The binder, a nanobody, covered a patch of strands and adjoining loops on an SH3 domain-containing protein from Actinomycetes. This surface was rich in aromatic side chains and also presented an isoleucine, an arginine and exposed backbone groups.

Target sequence: MKSWIARASVLVAAPALALGASGEAMAYSGNTWVYLNNSSAPNGYSAAMVHVDDGDLFRVYDNYADGYGVRGYLEVNTSGWVQLHSSYNGKGYISYSQFERDVVGNNSYRIKVCTFSGIEDTSPSACSGWKYFQE

Starting binder: QVQLVESGGALVQPGGSLRLSCAASGFTDSLKVYRWYRQAPGKEREWVAGMFPALGLTSYEDSVKGRFTISRDDARNTVYLQMNSLKPEDTAVYYCNVLDNRNYWGQGTQVTVSS

Modelled complex:
């Protein structure tokens, strides 16, 4: 069976949870996050991807122990959306993979994260929506 | 200089409780993640619990879910593992782990649940 078409229009506010992160409070403000909702996962989502604003750094988080890995996608809009990079995280529970990619001012970018049964799997089991950013 | 120091391992009776601590200092990445692993004699090290403080996320291996709780004291840069309803199969060396660009491991603390 092809992967379920996840509802791409999920508006996910970052959890209001600067819970006691005294040295880490809101360090991710200015970062761009996308989340994959999963009602069976702790806190309601199973994966996330982030563009870390101050370093052209991208991280793909796997937050749910369901036997699936996660893949993050980065695209740029030139004369249509073109994939610049993808990164698979098969490292398991509460982990991330990361990559660096220069983002250039005046370009539009977007990120998405999906779950897969393995690094060679091309049929995602679920996907987030796209999250857009510039610069 | 990063530092990871576990403490709190002890001998306890089945059904007992124990709280492990991991003092985690010198880590500067606000998006780092914390994990607990354990290794019983002759076994592979296995993941037990993990925490991503920036998003308030926690996750647990199935055999400890509902019995173990990972938490963090932000003021002390310390991660805890509260272990309740302990069983003989929980006997292991417990390791704190921080993923901050790469894995950092503590030296481990021994937990023994004797029947």
């Amino acid at each position: 069976m092809k992967s379920w078409i996840a509802r791409a229009s999920v508006l996910v506010a970052a959890p209001a949870l600067a819970l006691g992160a005294s040295g880490e409070a809101m360090a991710y403000s200015g970062n761009t996050w996308v989340y994959l909702n999963n009602s069976s996962a702790p806190n309601g989502y199973s994966a996330a991807m982030v563009h870390v604003d101050d370093g052209d750094l991208f991280r793909v988080y796997d937050n749910y122990a369901d036997g699936y890995g996660v893949r993050g996608y980065l695209e740029v809009n030139t004369s249509g959306w073109v994939q610049l990079h993808s990164s698979y995280n098969g490292k398991g529970y509460i982990s991330y993979s990361q990559f660096e990619r220069d983002v250039v001012g005046n370009n539009s970018y977007r990120i998405k994260v999906c779950t897969f049964s393995g690094i060679e799997d091309t049929s995602p089991s679920a996907c987030s929506g796209w999250k857009y950013f510039q610069e | 200089q990063v530092q990871l120091v576990e403490s709190g391992g002890a001998l306890v009776q089945p059904g007992g409780s124990l709280r492990l601590s991991c003092a985690a200092s010198g880590f500067t990445d606000s998006l780092k993640v914390y994990r607990w692993y354990r290794q019983a004699p002759g076994k592979e090290r296995e993941w037990v619990a993990g925490m991503f403080p920036a998003l308030g996320l926690t996750s647990y291996e199935d055999s400890v879910k509902g019995r173990f709780t990972i938490s963090r004291d932000d003021a002390r840069n310390t991660v805890y593992l509260q272990m309740n309803s302990l069983k003989p199969e929980d006997t292991a060396v417990y390791y704190c782990n921080v993923l901050d660009n790469r894995n950092y491991w503590g030296q481990g603390t021994q937990v023994t649940v004797s029947s």

All structures were computer models, and every binding effect was predicted from them rather than measured. Residues are numbered sequentially along each chain, not by an antibody scheme. Each variant was built on the best design so far, called the reference, and compared with it.

## Variant 1: L31Y, G50P, L99E

Binder L31 packed on target W33 and made a backbone hydrogen bond to Y61, G50 grazed I94, and L99 lay against S95 and Y96. With all three swapped, the complex was predicted to form far less readily. No reliable pose emerged, so the effects of added bulk, backbone rigidity and charge could not be separated.

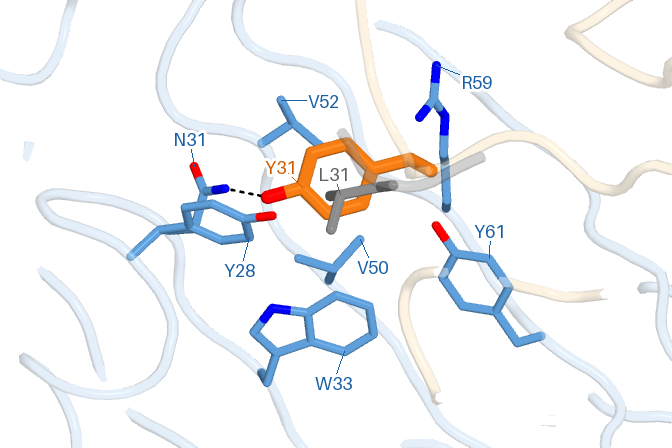
L31Y is shown near target W33, R59 and Y61, with the old side chain gray, the new one orange and target residues blue. In every panel, a dashed line is a polar contact in that particular model; the text counts only contacts that most of the models share.

## Variant 2: F52L

Binder F52, in CDR2, packed against target W33 and Y61. The F52L variant was expected to bind less strongly. Its placement was uncertain, but losing the ring may have weakened aromatic packing in this version of the binder.

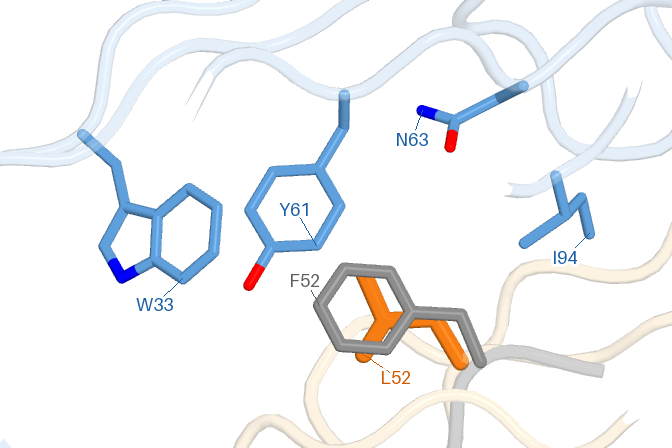
F52L is shown with target W33, Y61, N63 and I94.

## Variant 3: L99N

In CDR3, binder L99, which rested on target S95 and Y96, became asparagine. The predicted result was impaired binding. No dependable pose was found; a short polar side chain may have given up leucine's packing without reaching a hydrogen-bond partner.

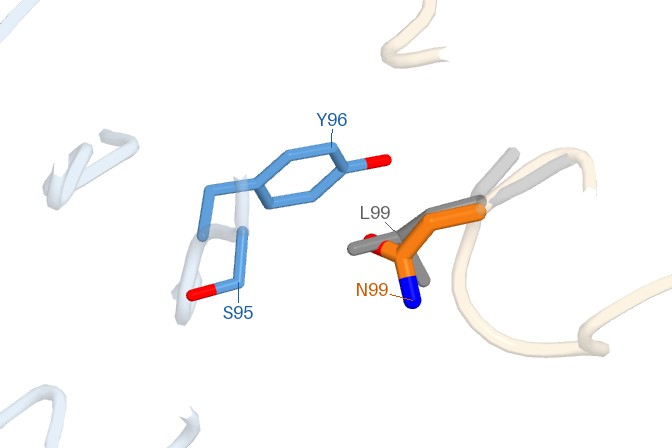
L99N, overlaid on the reference pose, is shown with target S95 and Y96.

## Variant 4: D29T, K32Y, L99I

Binder D29 formed a salt bridge with target R59, K32 had no stable contact, and L99 packed on S95 and Y96. With these swaps, predicted binding got worse. The pose was unresolved. Threonine could not have kept the salt bridge, although either other swap may have contributed.

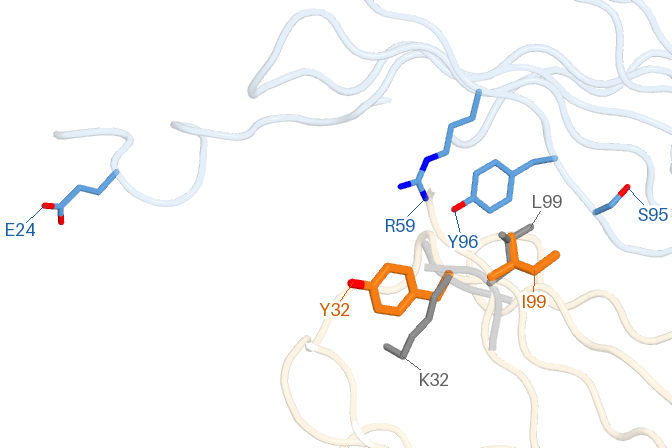
L99I and K32Y are shown with target E24, R59, S95 and Y96.

## Variant 5: F52W, L57A, S59F

Binder F52 touched target W33 and Y61, L57 touched N43 and N63, and S59 touched I94. The variant showed poorer predicted binding. It had no reliable pose, leaving open whether the larger rings crowded the interface or alanine left a gap.

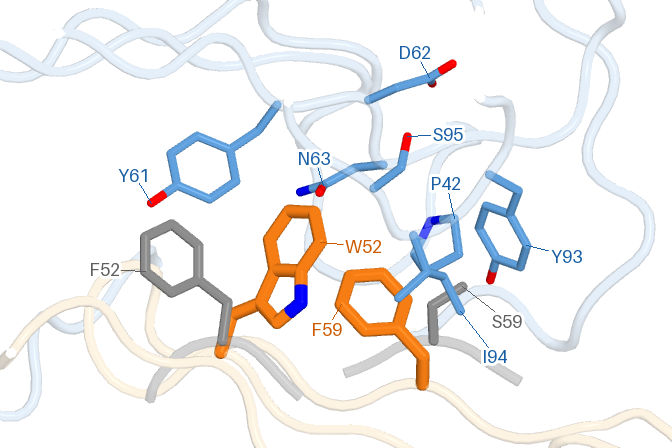
F52W and S59F are shown with target Y61, N63, Y93 and I94.

## Variant 6: K32R, R35Y, L55Y

Binder K32 lacked a steady partner, R35 packed on target I94 and hydrogen-bonded to its backbone, and L55 lay against W33, Y35 and Y45. After these swaps, the complex was expected to form less readily. Disturbing R35 or L55 was a plausible cause, but no trustworthy pose was available to check this.

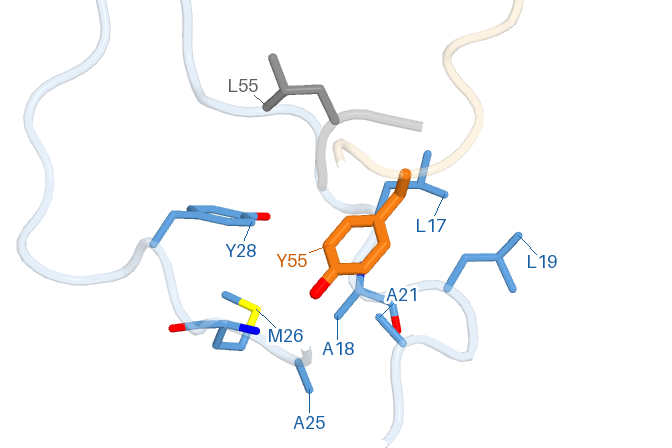
L55Y, overlaid on the reference pose, is shown with target L17, L19, M26 and Y28.

## Variant 7: L57I

Binder L57 packed on the target loop residues N43 and N63. The L57I variant was predicted to bind much more strongly and became the reference. Isoleucine kept both contacts and also reached P42. Since the two side chains are the same size, branching nearer the backbone probably suited these loops better.

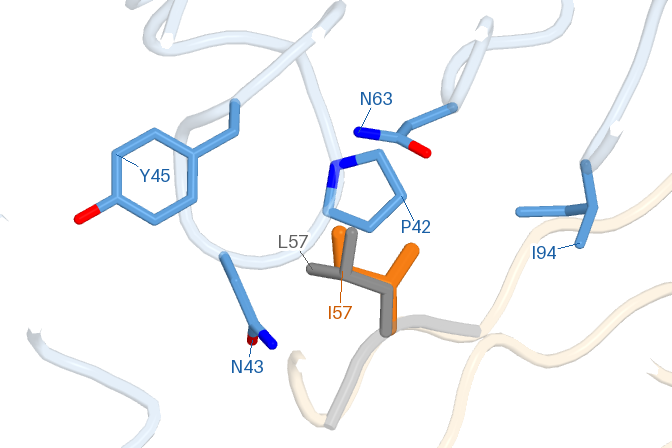
L57I is shown with target P42, N43, Y45 and N63.

## Variant 8: S30D, I57V, N101G

Binder S30 had no steady contact, and I57 packed on target P42, N43 and N63. N101 hydrogen-bonded to R59 and Q98 and, through the backbone, to Y96. The swaps caused a large predicted impairment.

Binder D30 found no partner, V57 retained only target N63, and G101 kept only the Y96 bond. Target R59 gained a salt bridge with binder D100 and a backbone hydrogen bond with L31. These gains apparently did not offset the losses in this combination.

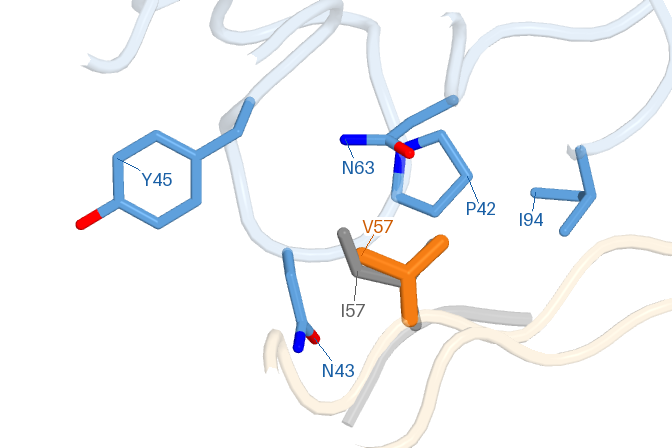
I57V is shown with target P42, N43, Y45 and N63.

## Variant 9: L99Q

Binder L99 packed on target S95 and Y96. With glutamine there, predicted binding stayed about where it was, and the swap was not kept. Q99 lost S95 but still packed on Y96 and hydrogen-bonded to its backbone, probably an even trade. Its extra length may explain why it fared differently from asparagine.

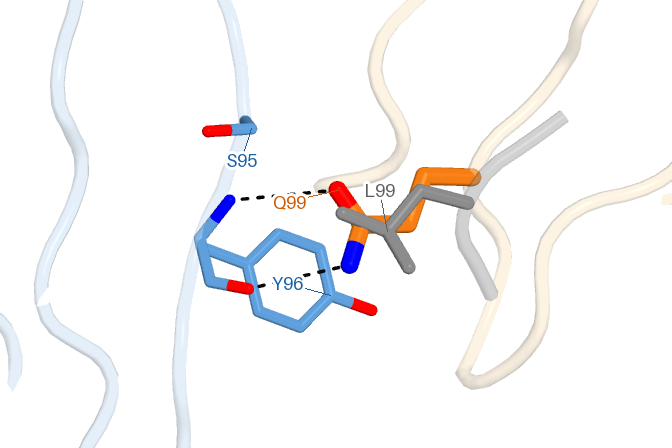
L99Q is shown with target S95 and Y96.

## Variant 10: S30D, F52L, L99Q

Binder S30 had no regular partner, F52 touched target W33 and Y61, and L99 touched S95 and Y96. The variant showed essentially unchanged predicted binding and was set aside.

Binder D30 remained unpaired, L52 kept only target Y61, and Q99 again engaged Y96. Binder R35 and framework Y37 gained contacts with target Y93, as did framework W47 with I94. The loss of binder L55's backbone bond to N43 and I57's packing on P42 may have cancelled those gains.

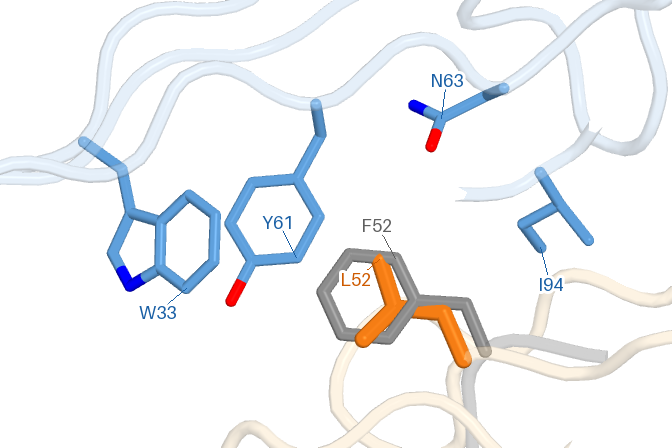
F52L is shown with target W33, Y61, N63 and I94.

## Variant 11: F52L, I57V, L99Q

Binder F52 packed on target W33 and Y61, I57 on P42, N43 and N63, and L99 on S95 and Y96. With these swaps, the complex was predicted to form more readily, and the variant became the reference.

Binder L52 contacted target Y61, V57 contacted N63 and I94, and Q99 bonded to the Y96 backbone. The added R35, Y37 and W47 contacts of variant 10 returned. The smaller CDR2 side chains may together have let the binder settle against target Y93 and I94. F52L alone had lowered predicted binding, so its effect seemed to depend on the surrounding residues.

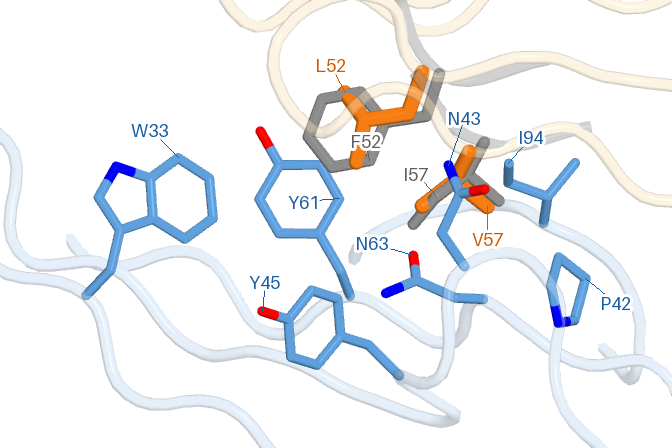
I57V and F52L are shown with target W33, Y61, N63 and I94.

## Variant 12: L31V, G50R, T58V

Binder L31 packed on target W33 and made backbone hydrogen bonding contact with Y61, while G50 and T58 only brushed I94 and P42, respectively. The variant was expected to bind far less strongly. No convincing pose emerged. As in variant 1, both L31 and G50 had changed, suggesting that at least one tolerated replacement poorly.

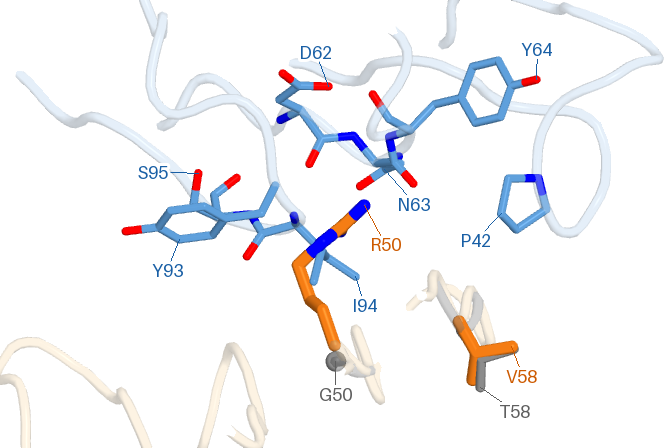
G50R and T58V, overlaid on the reference pose, are shown with target P42, N63 and I94.

## Variant 13: V57L, Q99L, R102G

Binder V57 touched target N63 and I94, Q99 packed on and hydrogen-bonded to Y96, and R102 had no lasting contact. A marked impairment was predicted, and the pose was uncertain. Restoring leucine at binder position 57 may have undone the fit of a beta-branched side chain, although that swap was not isolated here.

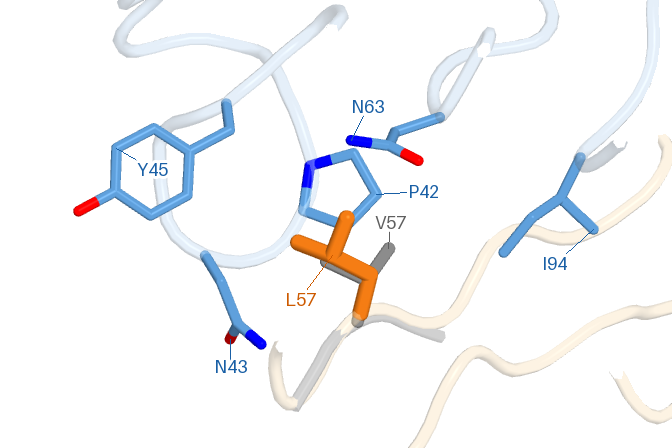
V57L, overlaid on the reference pose, is shown with target P42, N43, N63 and I94.

## Variant 14: M51F, L52F, S59W

Binder M51 skimmed target I94, L52 packed on Y61, and S59 rested on I94. With aromatics at all three positions, predicted binding got much worse. No reliable pose was obtained. Crowding near target I94 was one possibility, consistent with variant 5, which also put a ring at binder position 59.

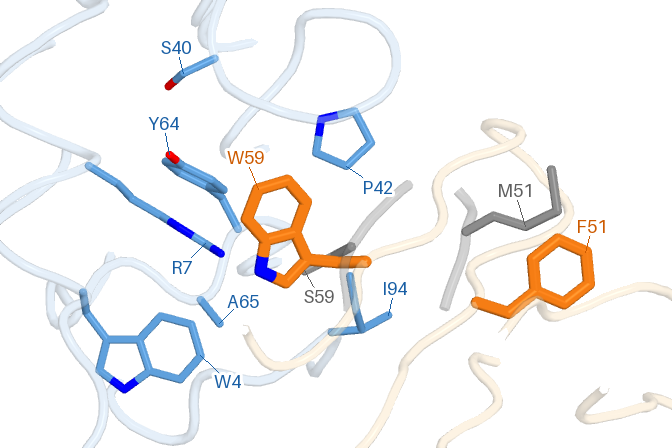
S59W and M51F are shown with target P42, Y64, A65 and I94.

## Variant 15: S30D, K32G, N101G

Binder S30 and K32 had no stable contacts, whereas N101 hydrogen-bonded to target R59, Q98 and Y96. The variant showed better predicted binding and became the reference.

The pose shifted. Binder D30 stayed unpaired, G32 lightly touched target R59, and G101 kept the backbone bond to Y96. Binder L31 gained packing on target V52 and a backbone bond to R59, and V33 reached S95. The D29 salt bridge and V57's contact with I94 were lost. Removing a lysine near the positive R59 may have helped CDR1 reseat. However, variant 8 shared S30D and N101G on a different background, so K32G could not be credited alone.

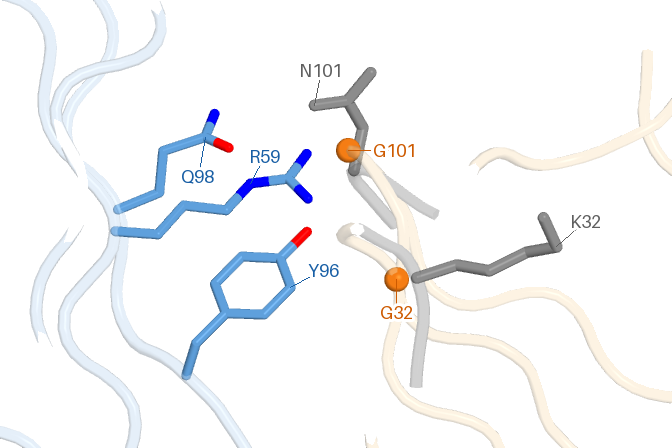
N101G and K32G are shown with target R59, Y96 and Q98.

## Variant 16: L52I

Binder L52 packed on target Y61. With isoleucine, the complex was predicted to form about as readily, so leucine was retained. I52 touched both Y61 and I94, binder L55 gained A48 and Y61, and V57 exchanged Y45 for N43. This repacking apparently brought no net benefit.

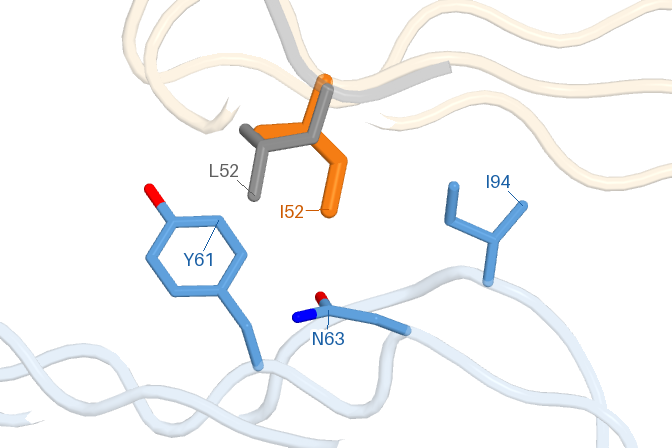
L52I is shown with target Y61, N63 and I94.

## The resulting interface

Variant 15 was the best design, carrying S30D, K32G, F52L, L57V, L99Q and N101G. Its modelled pose was reliable, and its predicted binding was far better than that of the starting binder.

Final binder: QVQLVESGGALVQPGGSLRLSCAASGFTDDLGVYRWYRQAPGKEREWVAGMLPALGVTSYEDSVKGRFTISRDDARNTVYLQMNSLKPEDTAVYYCNVQDGRNYWGQGTQVTVSS

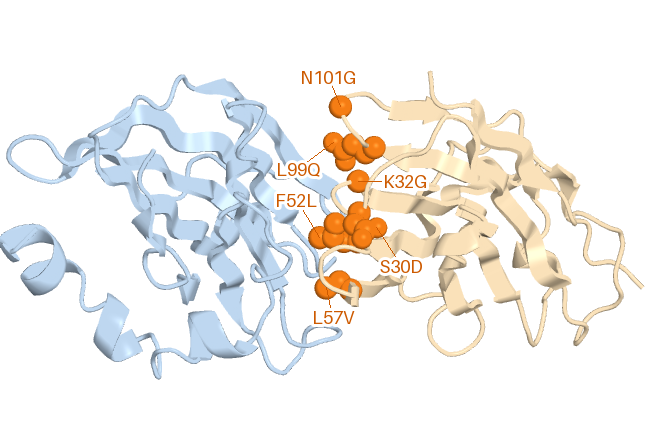
The final complex is shown with the target pale blue, the binder pale orange and side chains that differ from the start as orange spheres.

The predictions favored aliphatic side chains against the target's aromatic face: binder L31 and L55 on W33, and V33 and L52 on Y61. Binder position 57 suited a beta-branched residue near target N63, either isoleucine or valine depending on the other swaps. Target Y93 and I94 were held by binder R35, Y37 and W47, with a small serine at position 59 beside I94.

Polar contacts completed the modelled interface. Binder D100 paired with target R59, Q99 and G101 hydrogen-bonded to Y96, and G56 made a backbone bond to N43. Glycines at binder positions 32 and 101 were favored as part of a combination.

The predictions argued against asparagine at binder position 99 and leucine at 57. They also disfavored replacing L31 or G50, or placing aromatics at 35, 55 or 59, although these swaps were tested only in groups.